# Editing a minibinder against a tail assembly chaperone

The target is a tail assembly chaperone: MATTVYTTEEIQLQDDSKVTLRPLTIKGLRKFMTVMEGFAKAENDEEGFEVLLTAAALCVSKQRPDFYDAEAGKATEAFEDAADMPTIYKILDVCGGVKLNDPNLLAMAAEALGKN

The starting binder: GRAERNARILRLVEQLGELSQRLIRYVDLFKAGSLEAGYRHLATYRRHDRLYHELKRVAAGINPPMDEVLQQSKLKNFVFKQRAREIEEAIRRS

Predicted structure:
């Protein structure tokens, strides 16, 4: 019996195309984390949304180069046309490890306060 | 003092986690057809939003690991805000 431990998912976009989601490589994760640092600095919903859109586009950019403009560091209009918010959240989850129900957050807070 | 601040932070993080679990369940129930779950999501998001902003105020700038806790909390609150907006829109159309 062959067992695969990778989390992968196929999702269908609004333009009926499909993308395969899997955890980012270490190189991809570094770029992803850099983009996500902008979310902490976002001062309003538009800025926050732009960061999440960019991070999601980056995650699928190897498979769909038309979704991400590396020179501008932004998602393209093609990605905005193809993605919706549930899709963005799913991409962030599978590719970037961003979880809404992470049970470890309390433990992280306790460790942060004990080490200070 | 610091011990009281730290205890408050831990209580806030714990409460936010409990509210997050509810919010995840309520959106699933709403998508399955429960209008009541939609209204419960809206009310629960308002509580989550209040507690998140309190956590931000109390815990800002303590150290880099706590900044990471705040970043994750901010993202969760943003997602729940967008879901609340979607639920309000869906209810208004019904």
């Amino acid at each position: 019996m062959a067992t695969t431990v990778y989390t992968t998912e196929e999702i269908q976009l609004q333009d009926d195309s499909k993308v395969t989601l899997r955890p980012l490589t270490i190189k991809g994760l570094r770029k992803f984390m850099t983009v996500m640092e902008g979310f902490a600095k976002a001062e309003n919903d538009e800025e926050g949304f732009e960061v999440l859109l960019t991070a999601a586009a980056l995650c699928v950019s190897k498979q769909r180069p038309d979704f991400y403009d590396a020179e501008a560091g932004k998602a393209t209009e093609a990605f905005e046309d193809a993605a919706d918010m549930p899709t963005i959240y799913k991409i962030l989850d599978v590719c970037g490890g961003v979880k809404l129900n992470d049970p470890n957050l309390l433990a992280m807070a306790a460790e942060a306060l004990g080490k200070n | 003092g610091r011990a009281e601040r730290n205890a408050r932070i831990l209580r806030l993080v714990e409460q936010l986690g409990e509210l997050s679990q509810r919010l995840i369940r309520y959106v699933d129930l709403f998508k399955a057809g429960s209008l009541e779950a939609g209204y419960r999501h809206l009310a629960t998001y308002r509580r989550h939003d209040r507690l998140y902003h309190e956590l931000k105020r109390v815990a800002a700038g303590i150290n880099p690991p706590m900044d990471e806790v705040l970043q994750q909390s901010k993202l969760k609150n943003f997602v729940f805000k967008q879901r609340a907006r979607e639920i309000e829109e869906a209810i208004r159309r019904s």

None of these binders has been made or tested; all structures and binding outcomes are computed predictions.

## K31→Q

K31→Q is predicted to render the binder neither more nor less potent at binding the target. Position 31 lies in the binder's helix 1, and in this design neither lysine nor glutamine keeps a lasting contact with the target. The starting design remains the running best.

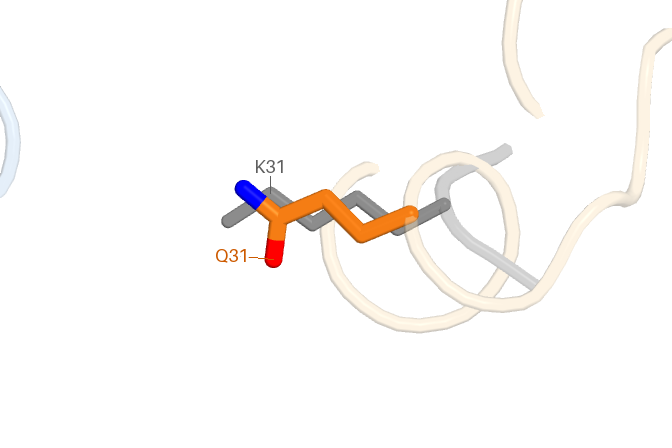
K31→Q, with the old side chain in gray and the new one in orange; target residues are blue in close-ups, but none is near enough to draw here. Only one of the repeated predictions is pictured each time, with dashes for its possible hydrogen bonds; the text counts only contacts that most of the models share.

## R83→F

The R83→F variant should bind the target far more tightly than the running best. Arginine, in binder helix 3, only grazes target L100, whereas phenylalanine settles against target M85, P86, Y89 and L100. This largely nonpolar patch probably suits an aromatic ring much better than a charge, which is costly to bury.

Elsewhere, binder K31 gains a salt bridge to target D84, while binder K74 loses its hydrogen bonds to the target backbone. The edit is carried forward.

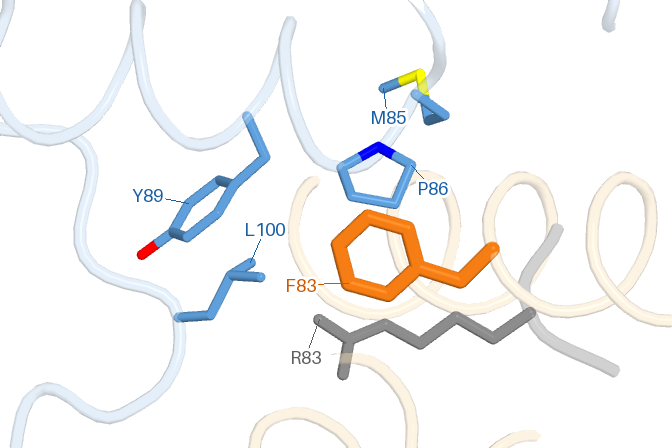
R83→F beside target M85, P86, Y89 and L100.

## I24→L

If I24→L is tested, it should come out level with the running best. Both isomers reach from binder helix 1 to target L100 and N101, which suggests that the site tolerates a change in branching when size and hydrophobicity are preserved. The binder keeps I24.

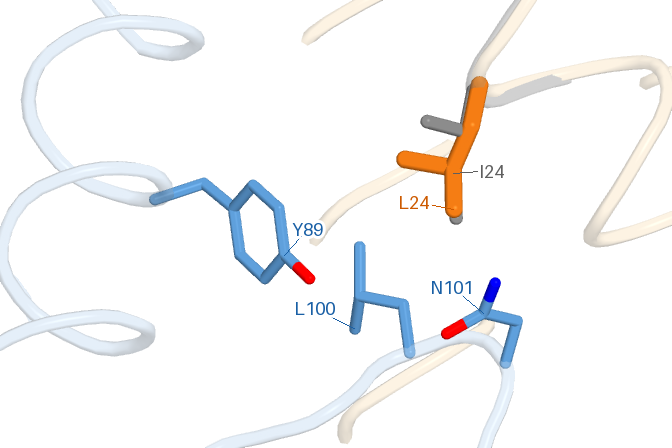
I24→L with target Y89, L100 and N101.

## Q82→V

Note that Q82→V is expected to weaken the complex. In binder helix 3, valine retains glutamine's contact with target M85 and adds target F49, but binder E86 loses its hydrogen bond to the backbone of M85. Valine is short and branches at its β-carbon, a shape that helices disfavor, so it may shift this segment enough to outweigh the added contact. The edit is dropped.

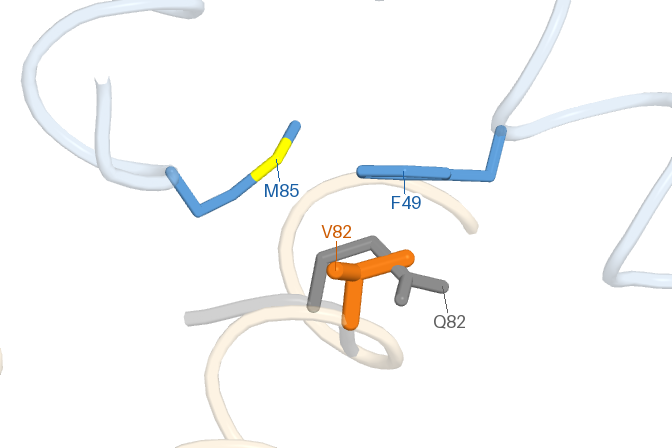
Q82→V near target F49 and M85.

## R2→P and F80→A

What R2→P and F80→A together do to predicted binding is weaken it greatly. Position 2, in binder helix 1, has no persistent target contact before or after. In helix 3, F80 rests against target L100, a contact that alanine cannot keep, and binder F83 loses L100 too.

Lost hydrophobic packing is a plausible cause, but proline can also disturb a helix, and the pair does not separate these effects. Neither edit is kept.

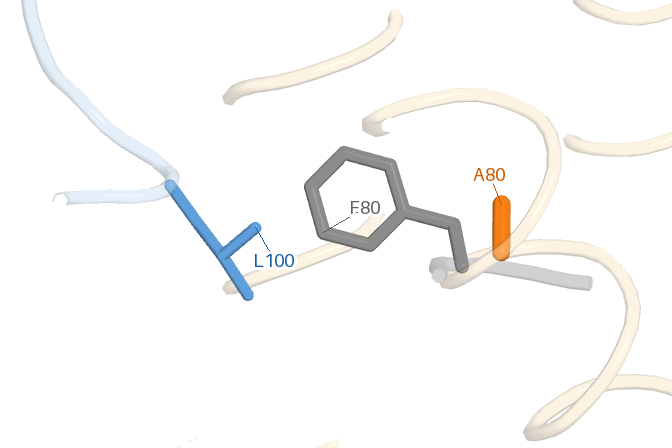
F80→A beside target L100.

## K76→I

K76→I is likely an improvement in modelled binding. Lysine, in binder helix 3, lies against target L100 and hydrogen-bonds to its backbone. Isoleucine keeps only the packing, and the salt bridge from binder K31 to target D84 also disappears.

Meanwhile, binder Q72 and K81 gain contacts with target M108 and D45, respectively. A nonpolar neighbor for L100 may be worth more than a hydrogen bond that requires stripping water from lysine. The edit joins R83→F in the running best.

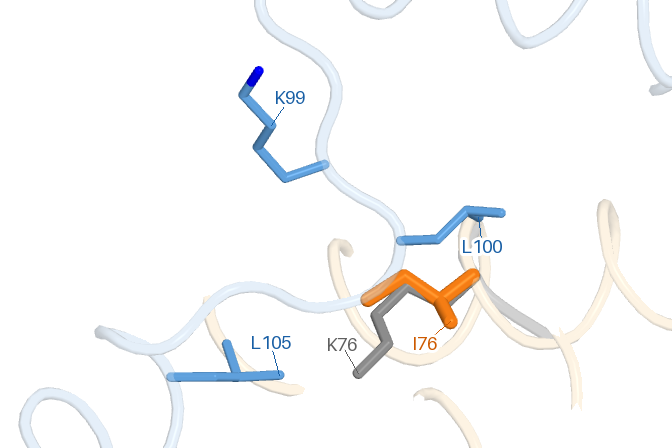
K76→I among target K99, L100 and L105.

## R85→L

R85→L is predicted to leave the binder about as potent as before. Arginine, in binder helix 3, forms a salt bridge with target D45, while leucine finds no stable partner. That bridge seems to add little, perhaps because binder K81 also pairs with D45. The binder keeps R85.

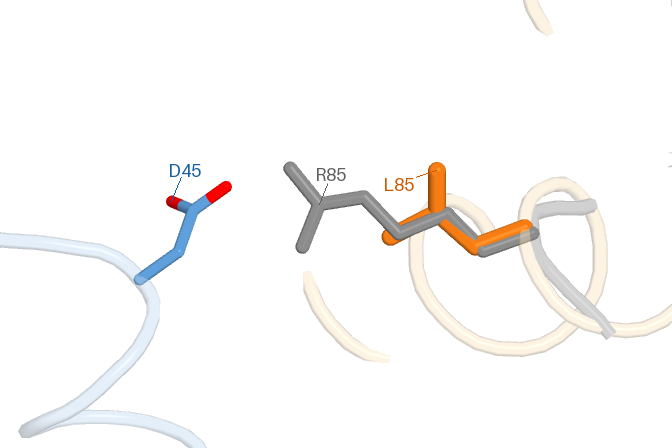
R85→L and target D45.

## L75→F

The L75→F variant should bind about as well as the running best. From binder helix 3, leucine already nestles against target M36, F39 and L52. Phenylalanine keeps these partners and also reaches target V98. This hydrophobic patch apparently has room for a ring without rewarding it, and leucine stays.

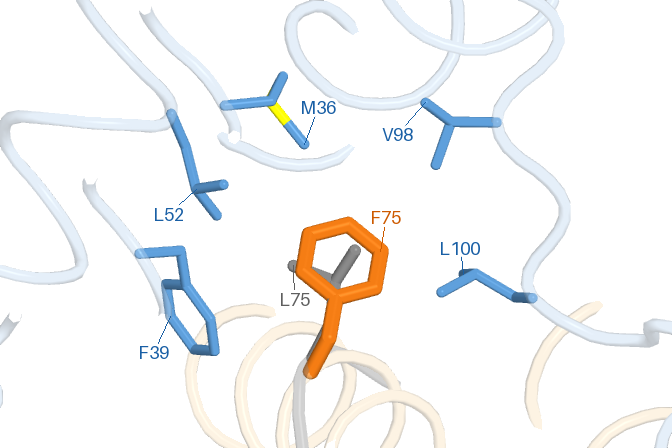
L75→F with target M36, F39, L52, V98 and L100.

## Q21→R

Put to the test, Q21→R should finish even with the running best. Glutamine and arginine both lean from binder helix 1 onto target N101. The added charge finds no salt bridge on the target, which may explain why one long polar side chain serves as well as the other. The edit is not kept.

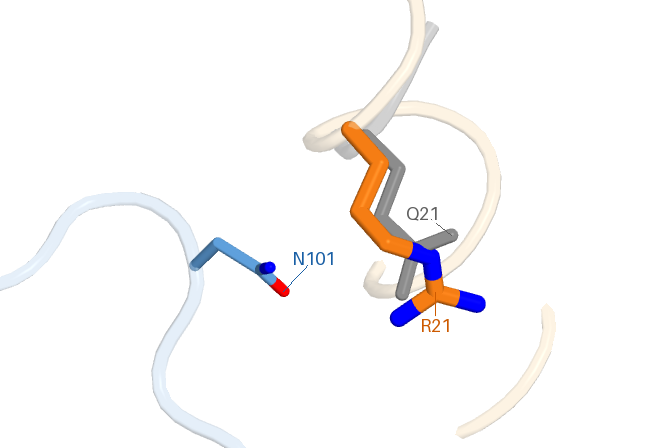
Q21→R next to target N101.

## I9→M

I9→M is expected to weaken the complex. Methionine, like isoleucine, touches target L113 from binder helix 1, but nearby contacts suffer. In the binder's loop, I62 loses target L113 and N63 loses its hydrogen bond to the backbone of target A112. Binder M66 also parts from A112. The longer side chain may displace this end of the target helix, and isoleucine stays.

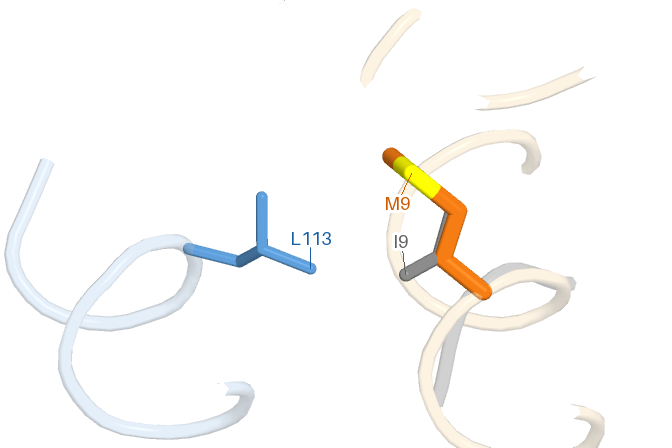
I9→M beside target L113.

## N6→W and I9→W

The computed effect of N6→W with I9→W is to weaken binding sharply. Both original residues, in binder helix 1, touch target L113. Afterward W6 still does, but W9 meets target A109 instead. The binder's I62 and N63 again lose their contacts, and binder E14 separates from target L106.

The large rings probably crowd the target helix, though neither edit can be blamed alone. Both are dropped.

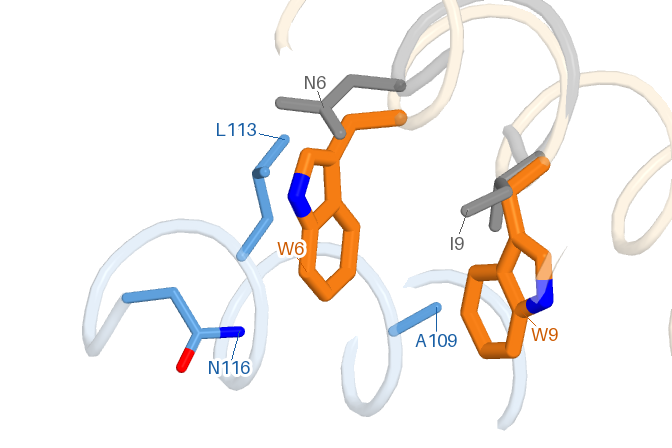
N6→W and I9→W with target A109, L113 and N116.

## S20→L

S20→L is likely a large setback for predicted binding. Serine and leucine alike only brush target L100 and N101 from binder helix 1. With leucine present, however, binder Q21 loses target N101 and binder I24 loses target L100. The small serine may be what lets its neighbors approach the target, and it is retained.

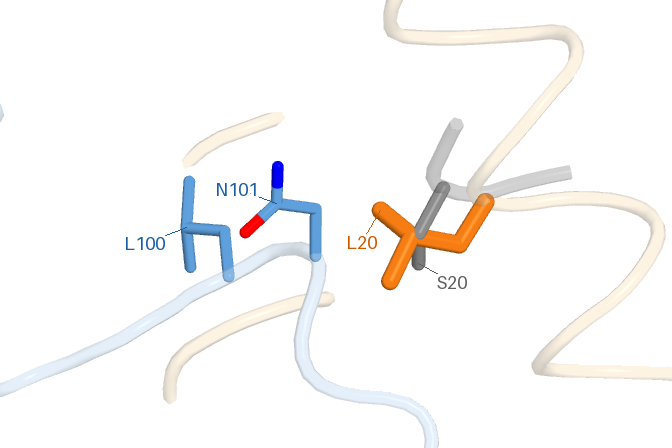
S20→L near target L100 and N101.

## I24→W

I24→W is predicted to render the binder much less potent. Tryptophan trades isoleucine's contact with target L100 for one with target Y89. Along the same helix, binder Q21 and K31 lose target N101 and P86, respectively. Since leucine is tolerated here, the trouble is probably the bulk of the ring. The running best is unchanged.

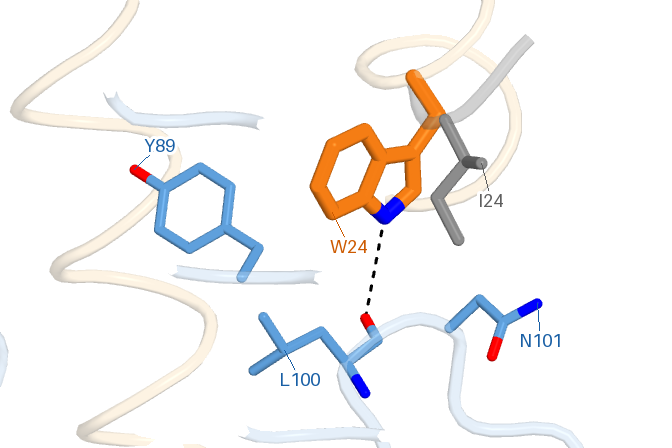
I24→W among target Y89, L100 and N101.

## Q82→K

The Q82→K variant should hold the target about as tightly as the running best. Lysine preserves glutamine's contact with target M85, presumably through its hydrocarbon stem. Set beside the valine result, this suggests that shape matters more than charge at this position. The edit is not carried forward.

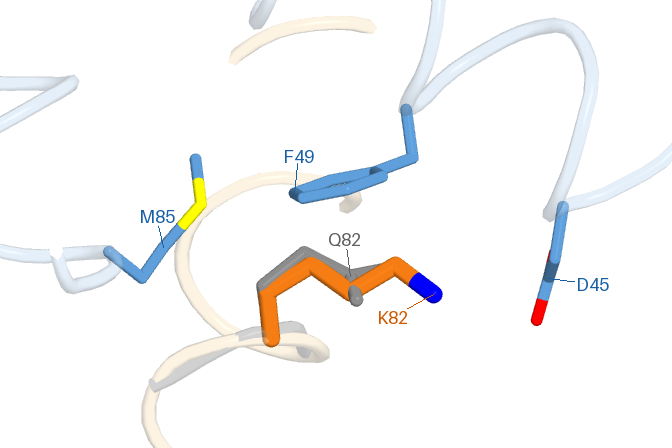
Q82→K with target D45, F49 and M85.

## S73→M and Q82→M

If S73→M and Q82→M are tested together, they should come out ahead of the running best. Both lie in binder helix 3, and neither changes partners: position 73 still only skims target L105, and position 82 still lies against target M85. Binder V69 and Q72 even lose contacts with target L105 and M108, respectively.

The contacts therefore do not explain the gain. Methionine at 82 could offer M85 a long, more hydrophobic neighbor, but neither edit is assessed alone. Both are carried forward.

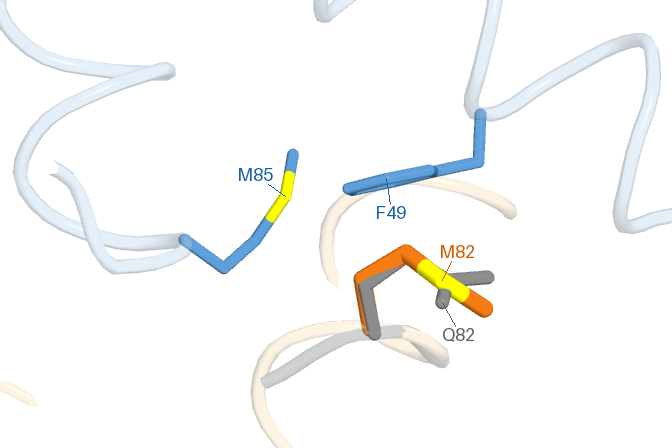
Q82→M beside target F49 and M85.

## R5→K

R5→K is expected to leave the strength of the complex essentially unchanged. Arginine, in binder helix 1, has only a glancing contact with target L113, and lysine keeps the charge without any lasting contact. Binder I62 shifts from target L113 to N116 at no apparent cost. Arginine stays.

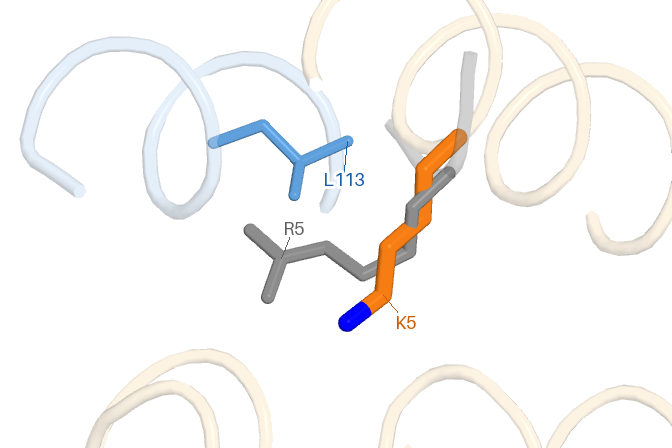
R5→K near target L113.

## What this target wants from a binder

The best design overall carries S73→M, K76→I, Q82→M and R83→F. It is predicted to bind far better than the start, and its interface is modelled with confidence.

Its sequence: GRAERNARILRLVEQLGELSQRLIRYVDLFKAGSLEAGYRHLATYRRHDRLYHELKRVAAGINPPMDEVLQQMKLINFVFKMFAREIEEAIRRS

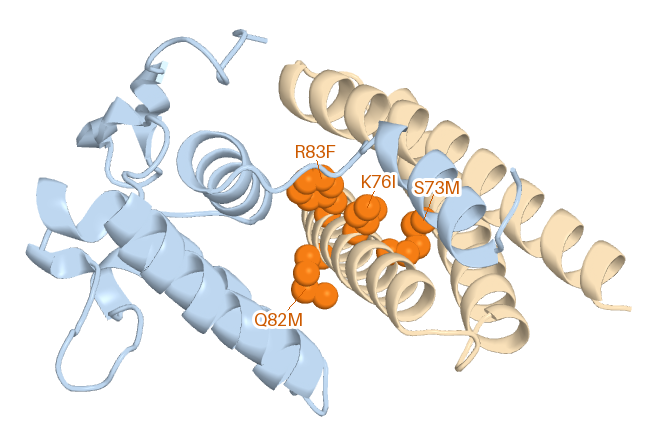
The final complex, with the target in pale blue, the binder in pale orange and the side chains that differ from the start as orange spheres.

The predictions favor hydrophobic coverage of target M85, P86, Y89 and L100. The clearest gains come from phenylalanine at binder position 83 and isoleucine at 76, alongside V79, F80 and a medium-sized aliphatic residue at 24. Methionines at 73 and 82 are favored as a pair.

Binder F78 and either leucine or phenylalanine at 75 cover the patch around target F39 and L52. Binder I9, L10, V13, M66 and V69 line the target helix from L105 to L113, with binder N63 adding a hydrogen bond. Of these positions, only 9 and 75 are varied, so the roles of the others rest on modelled contacts.

The charge changes tried at binder positions 21, 31 and 85, like lysine at 82, make little predicted difference. The predictions disfavor leucine in place of the small S20, tryptophan at 24, methionine at 9 and valine at 82, as well as the paired tryptophans at 6 and 9 and the combination of R2→P with F80→A. Added hydrophobicity appears to pay only where the side chain fits the space available.